Binder edits against an actinomycete DUF4440 protein

The target is a DUF4440 domain-containing protein from Actinomycetota, and the sequence used may be one domain of it. The site is a pocket lined by helices and strands, with loops around its rim.

Target sequence: MTEKERIGSIVDEAYELIGFEPGEQPQWQDFCRLFVPSATLALRVFPQDDAITVMSLEEYSQAQMQHGLSDHGYTETPTNRTVEIFGSVAVVHQNFTMNFTHQEPSNAIDVFLLARDAAAWRIVSVVSDNT

Starting binder, a 94-residue minibinder: MWQRPPSKKYQKALKKHGLSIEELVEIIKANNPNLTKRDLYSFLFDAYLSVAGVYEEGGSEEEMEEIFKEVAKKHGVNIEYENMKDILRAAFEQ

Folding the sequences together gives this model.
Amino acid sequence: MTEKERIGSIVDEAYELIGFEPGEQPQWQDFCRLFVPSATLALRVFPQDDAITVMSLEEYSQAQMQHGLSDHGYTETPTNRTVEIFGSVAVVHQNFTMNFTHQEPSNAIDVFLLARDAAAWRIVSVVSDNT
Amino acid sequence: MWQRPPSKKYQKALKKHGLSIEELVEIIKANNPNLTKRDLYSFLFDAYLSVAGVYEEGGSEEEMEEIFKEVAKKHGVNIEYENMKDILRAAFEQ
């Protein structure tokens, strides 16, 4: 397995783990294991927010589950991907669709920054936006 | 990692009534001064998906109105804009 394939598998697993059925939630423990503990996620929770919010994993999971919004099913489907490796650092540009139950798919992008520690790649940060 | 964009169908229905989603939020906020814009975007996102679920299961207009009211109550939103339910219903009839 190449390093690009190892990195791609981590990103694929993130998209598999973030999905959930109505009234459930993502597999947060397994999802968080893909990240370094001090990882950050930066995005606008609503596209109309005035500013990007930078969150820890815990803050992100809480924000995404608040206000009853978890009552609706959700999946993310990865589409186009580029992977660039710089020694023990990698950048992934991942286009994907957001699929909320009962809503048309919406296009988005995640930019992942990863680092390798010994033999394990982990996500350091994700920055996201709608496209 | 997801954001919560408003439905394209809902935005299209609002445009037919001369409104953007941002303008609708301002109208609702006028009667809900203790709620933030983010609270109202949360409400609209939840309301659209809940009504859509009832519609897709073959629910009546009365059932769609009832779930809309239940979601408004859940979010503590006072609804006085009478056209809102009609705009939501129209989004599914396109």

The binder's N-terminal loop reaches into the pocket, among target L41, Y60, Q64 and M98, while its third helix lies along the rim by target F46, H72 and H102. All structures and binding effects here are model predictions, not experimental findings. Each candidate is made from, and compared with, the parent, the best design so far. Edited residues are always the binder's.

The first candidate is S7Y/R38T. Loop residue S7 hydrogen-bonds to target E104, and R38, in the third helix, rests on target V45 and F46 and forms a salt bridge with D49. With these edits the binder is likely far poorer than the parent. The model cannot place it confidently. Threonine cannot keep the salt bridge and tyrosine may crowd the rim, but either edit could be responsible.

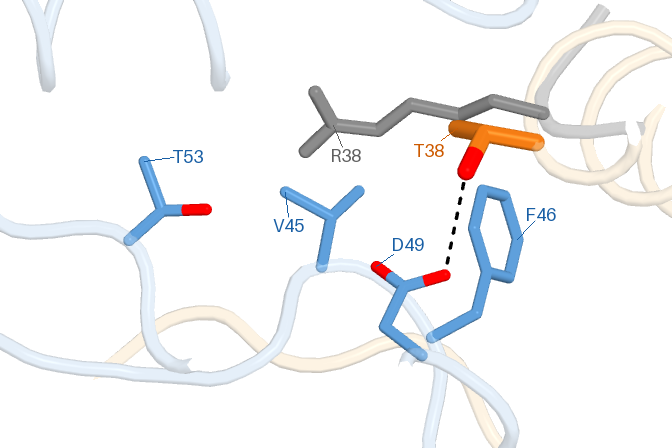
R38T near target V45, F46 and D49, with the old side chain gray, the new one orange and target residues blue. In every panel, a dashed line is a polar contact in that particular model; the text goes by what most predictions agree on, which may be fewer bonds.

R4K changes a loop residue that pairs backbones with target V45, lies against F46 and L69, and hydrogen-bonds to A63 and Q64. Target binding is predicted to be preserved. Lysine keeps most of this but loses the bond to A63, so arginine's branched tip seems dispensable.

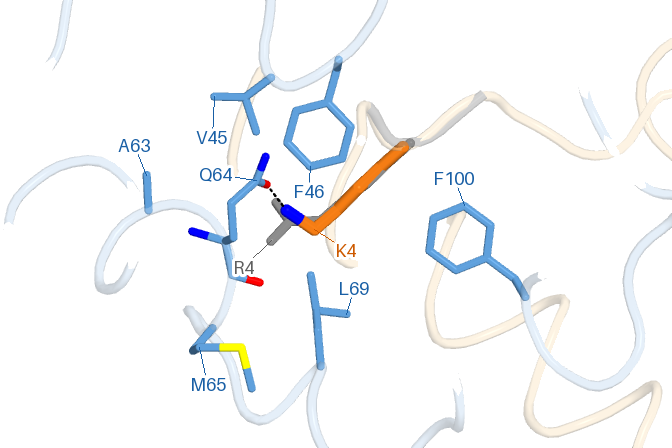
R4K with target V45, F46, A63 and Q64.

F45R/E56R alters the third helix, where F45 sits against target F100 and E56 hydrogen-bonds to target H102. The predicted verdict is a large loss. No reliable bound arrangement emerges. Putting a charge against a nonpolar ring and reversing the charge beside a histidine are both plausible costs.

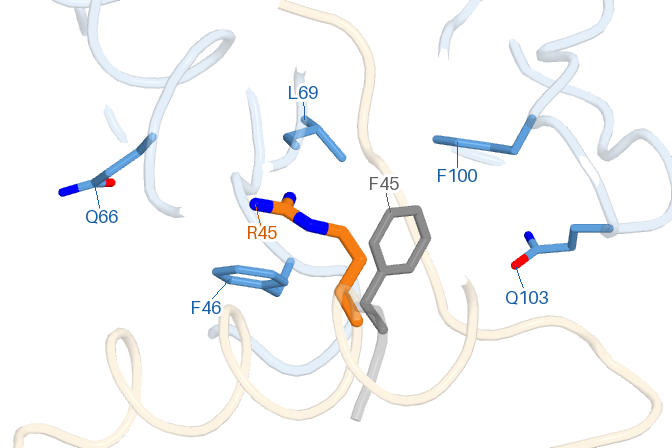
F45R with target F46, L69 and F100.

Y48W enlarges a third-helix residue that only grazes target H102 and Q103. Relative to the parent, it seems to leave predicted complex formation unaffected. Tryptophan finds no lasting partner, which suggests a peripheral position.

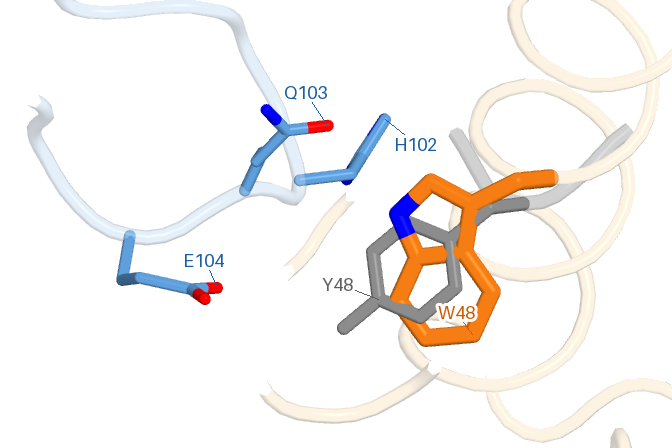
Y48W near target H102, Q103 and E104.

D46W replaces a third-helix aspartate that hydrogen-bonds to target H72. This is likely a poorer binder than the parent. The ring lies against target H67, L69 and H72, but the hydrogen bond goes and binder L49 leaves target H102. Added bulk apparently fails to repay the disturbance.

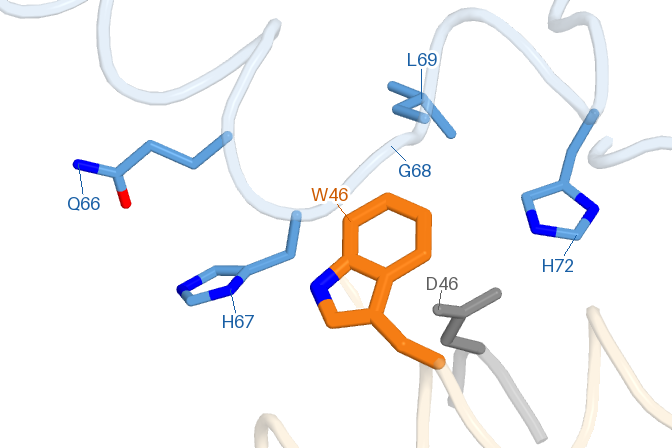
D46W with target H67, L69 and H72.

M1P/R4Y edits the N-terminal loop. M1 reaches deep, to target F31, L41, Y60, F112 and V126, with backbone bonds to E76 and D110, while R4 lies by target F46, Q64 and L69. Predicted target binding is enhanced, and this becomes the parent. Proline touches just L41, Y60 and V126. Tyrosine keeps the backbone pairing with target V45 and adds packing on V45 and F100. A stiffer terminus and a ring among nonpolar neighbors could each help, but their shares cannot be separated.

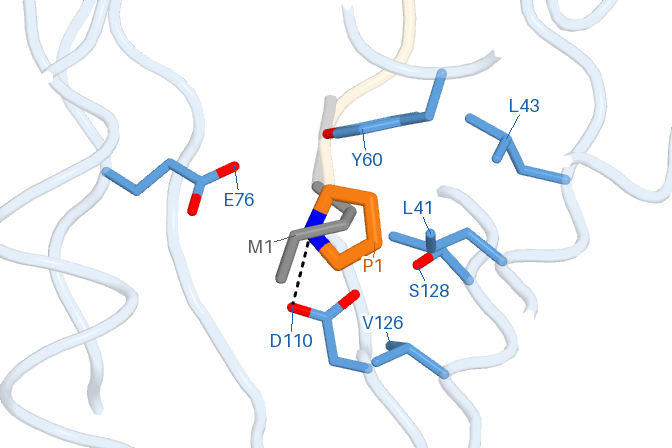
M1P with target L41, Y60, E76, D110 and V126.

In P6A/G53T, loop residue P6 rests on target Q48, and G53, in the third helix, brushes target H102. The computed verdict is neutral. Alanine gives up Q48, threonine settles against H102, and binder D46 loses its bond to target H72. These small changes may offset each other.

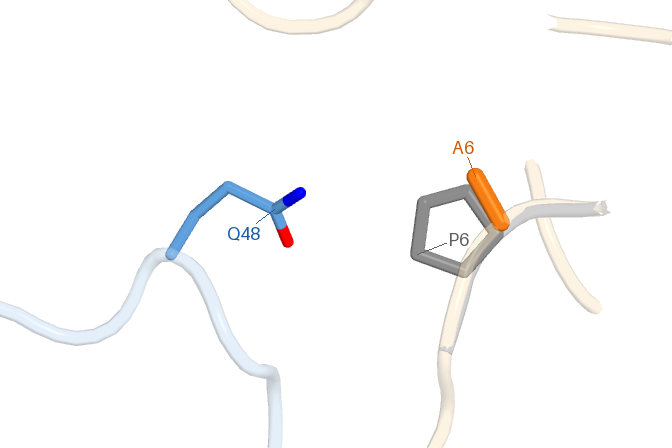
P6A beside target Q48.

W2K replaces a large ring nestled in the pocket among target I18, F20, W28, Y74, M98 and F100. Relative to the parent, complex formation is predicted to be unaffected. Lysine makes only glancing contacts, and binder P1 loses target L41 and Y60. The contacts do not explain this tolerance.

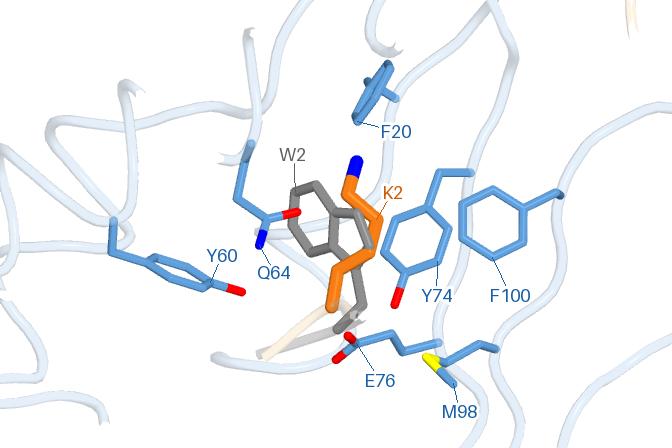
W2K with target F20, Y74, E76, M98 and F100.

Q3Y/Y48F changes loop residue Q3, which hydrogen-bonds to target R44 and N130, and the peripheral Y48. The result is likely a much poorer binder. Tyrosine bonds instead to the backbone of target S128 and D129, F48 has no steady partner, and binder P1 and W2 lose pocket contacts. Since position 48 tolerated tryptophan, Q3Y is the likelier cause, perhaps by pushing the loop out of place.

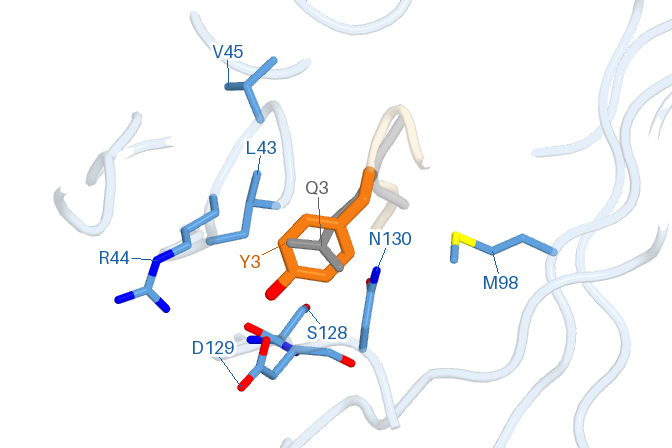
Q3Y with target R44, S128, D129 and N130.

P1R/S50L replaces the proline against target L41, Y60 and V126, and a third-helix serine just within reach of target H72. Predicted target binding is sharply diminished. Arginine forms salt bridges with target E76 and D110, and leucine leans on H72, but binder W2 moves from target I18, F20 and W28 toward V45, M55 and A63. The salt bridges seem to come at the price of a displaced loop, though S50L may contribute.

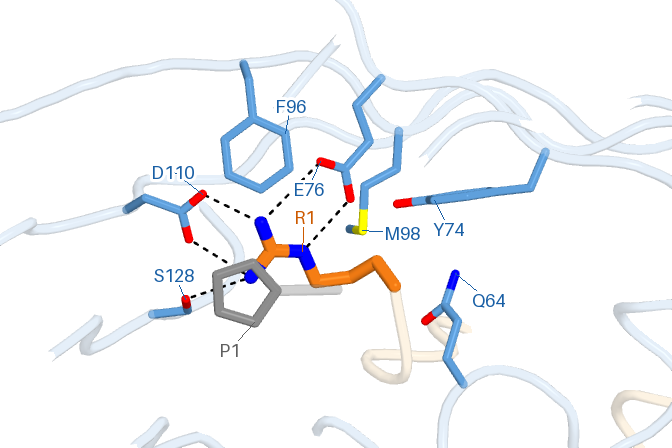
P1R with target E76, D110 and S128, the old binder laid onto the new pose.

P6K/A52E puts charges at P6, which meets target Q48, and at A52, a third-helix residue at the edge of target H102. The computed verdict is a large loss. The placement is too uncertain to read contacts. Losing proline was tolerated in P6A/G53T, so the new side chains are the more probable cause.

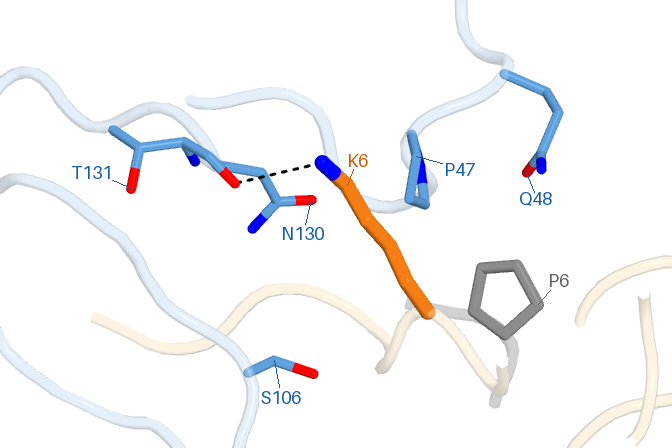
P6K near target P47, Q48 and N130.

F45H changes the ring that lies against target L69 and F100. Relative to the parent, it seems to leave predicted complex formation unchanged. Histidine drops L69 but holds F100, so a smaller, more polar ring appears sufficient.

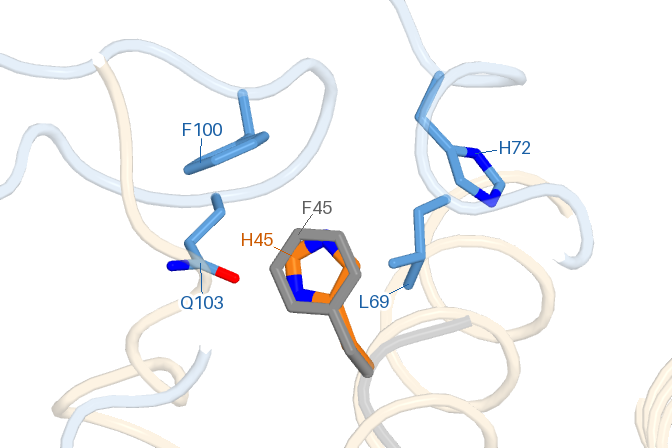
F45H with target L69 and F100.

L49Q makes a third-helix residue polar where it meets target H72, H102 and Q103. This binder is likely on par with the parent. Glutamine stays against both histidines and hydrogen-bonds to Q103 and the H102 backbone. This polar rim seems to accept either chemistry.

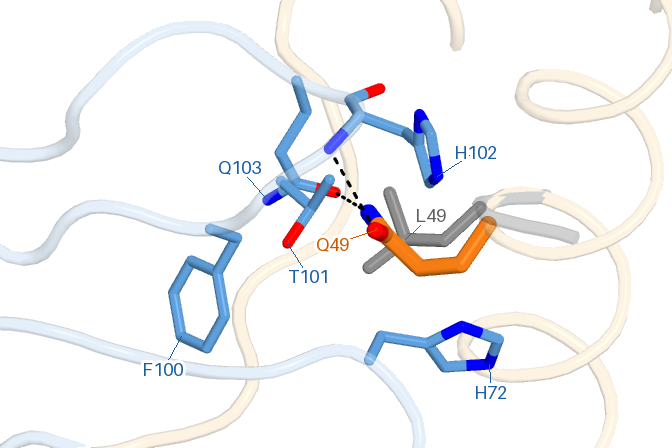
L49Q with target H72, H102 and Q103.

F45Y/A52G adds a hydroxyl to the ring on target L69 and F100, and removes the methyl near target H102. Target binding is predicted to be greatly diminished. Tyrosine trades both partners for target F46, glycine remains marginal, and binder W2 loses target I18 and W28. Leaving F100 may be costly, and glycine may also loosen the helix.

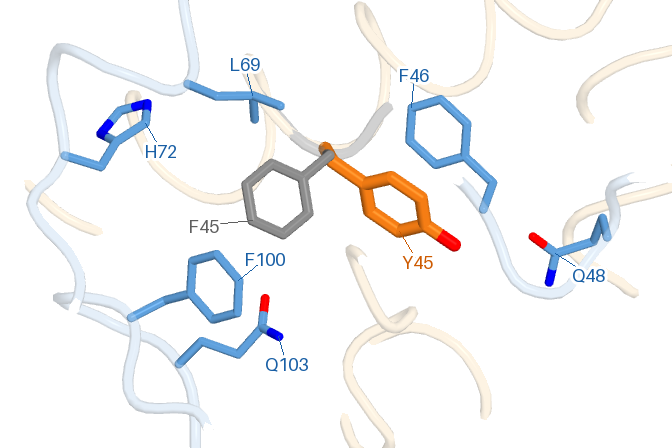
F45Y with target F46, L69 and F100.

K9Y edits the first helix, where the K9 backbone hydrogen-bonds to target E104. The predicted verdict is a large loss. Tyrosine instead bonds to the backbone of target T101 and rests on Q103. Binder P5 loses its bond to Q103, and W2 leaves target F20 and W28, suggesting that the ring shifts the whole N-terminal segment.

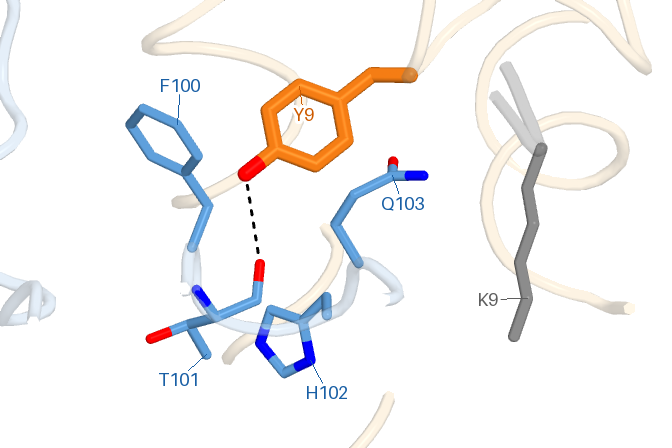
K9Y with target T101 and Q103, the old binder laid onto the new pose.

W2I shrinks the pocket residue surrounded by target I18, F20, W28 and Y74. Relative to the parent, predicted complex formation seems unaffected. Isoleucine keeps a backbone bond to target Y60 and touches Q64, L69 and Y74, while binder P1 and Q3 gain target L43. Together with W2K, this implies that the loop can hold without the large ring.

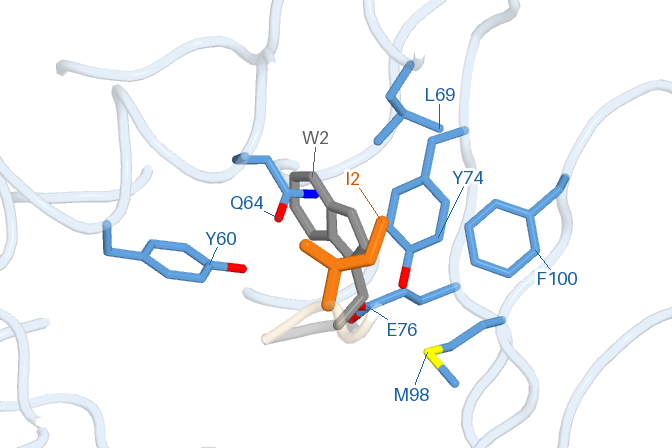
W2I with target Y60, Q64, L69 and Y74.

P5V replaces a loop proline that contacts target P47, M98 and F100 and bonds through its backbone to Q103. This is likely a better binder than the parent, and it takes over that role. Valine keeps P47, M98 and the Q103 bond, exchanging F100 for target S106 and N130. Binder S7 gains a backbone bond to Q103. The branched side chain probably fits this spot better while still suiting an extended backbone.

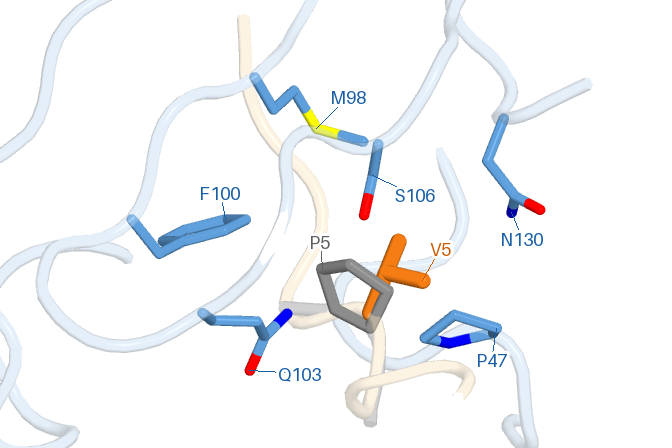
P5V with target P47, M98, Q103, S106 and N130.

F45G removes the side chain resting on target F100. Predicted target binding is strongly diminished. Glycine only skims target L69, and binder Y4 loses its packing on target V45 and its bond to Q64. Given that histidine was tolerated, a ring against F100 probably matters, although glycine may also weaken the helix.

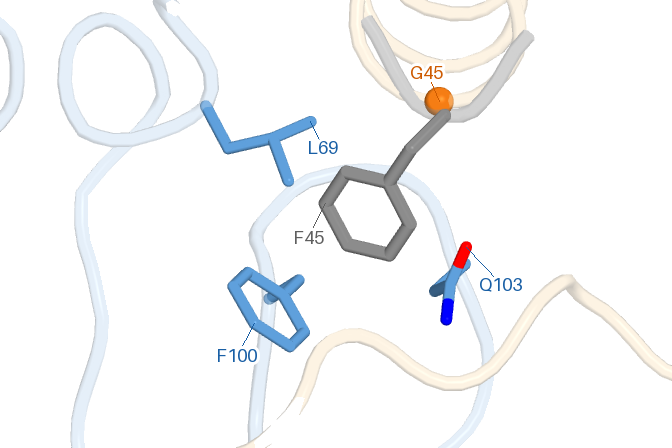
F45G with target L69, F100 and Q103.

P1W/S42N changes P1, against target L41, Y60 and V126, and third-helix S42, which touches target F46 and hydrogen-bonds to H67. The computed verdict is a large loss. Tryptophan reaches target A14, Y15, F31 and F112, and asparagine bonds to the H67 backbone, but binder W2 loses target M98 and its bond to Y60. Deeper filling may disturb the loop, though neither edit is tested alone.

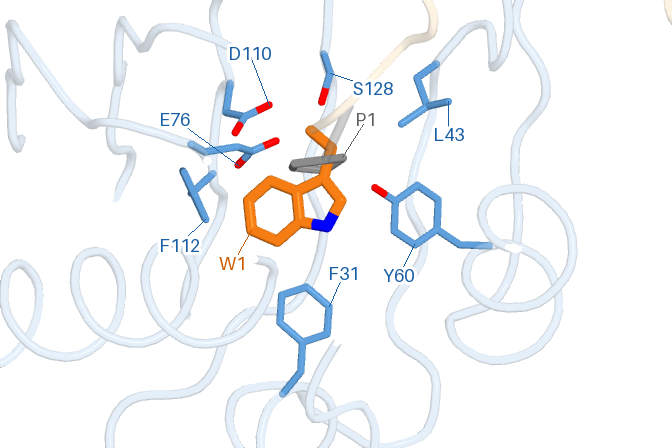
P1W with target F31, Y60, D110 and F112.

The best design overall carries M1P/R4Y/P5V. It is predicted to bind far better than the start, with a confidently modelled interface.

Final binder: PWQYVPSKKYQKALKKHGLSIEELVEIIKANNPNLTKRDLYSFLFDAYLSVAGVYEEGGSEEEMEEIFKEVAKKHGVNIEYENMKDILRAAFEQ

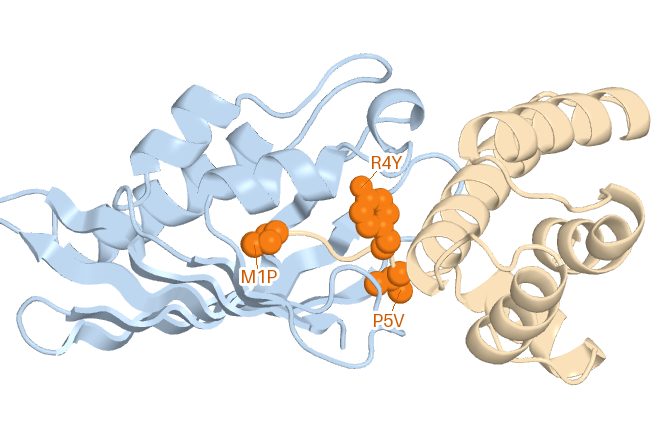
The whole final complex, with the target pale blue, the binder pale orange and side chains that differ from the start as orange spheres.

The predictions favor a well-seated N-terminal loop. That means compact proline at binder position 1 against target L41, Y60 and V126, together with tyrosine at 4 by target V45 and F46. They also favor glutamine at 3, bonding to target R44 and N130, and valine at 5 between target P47 and M98. Tryptophan at 2 fills the pocket, but lysine and isoleucine do about as well.

Along the rim, they favor phenylalanine or histidine at binder position 45 against target F100, and aspartate over tryptophan at 46 by target H72. K9 by target E104 and R38 by target D49 are worth keeping, the latter on less direct evidence. Positions 48 and 49 allow some variation. The clearest edits to avoid are K9Y, F45G and D46W. Arginine or tryptophan at 1 and tyrosine at 3 are also suspect, though seen only in paired edits, and their new contacts come with lost ones elsewhere in the loop.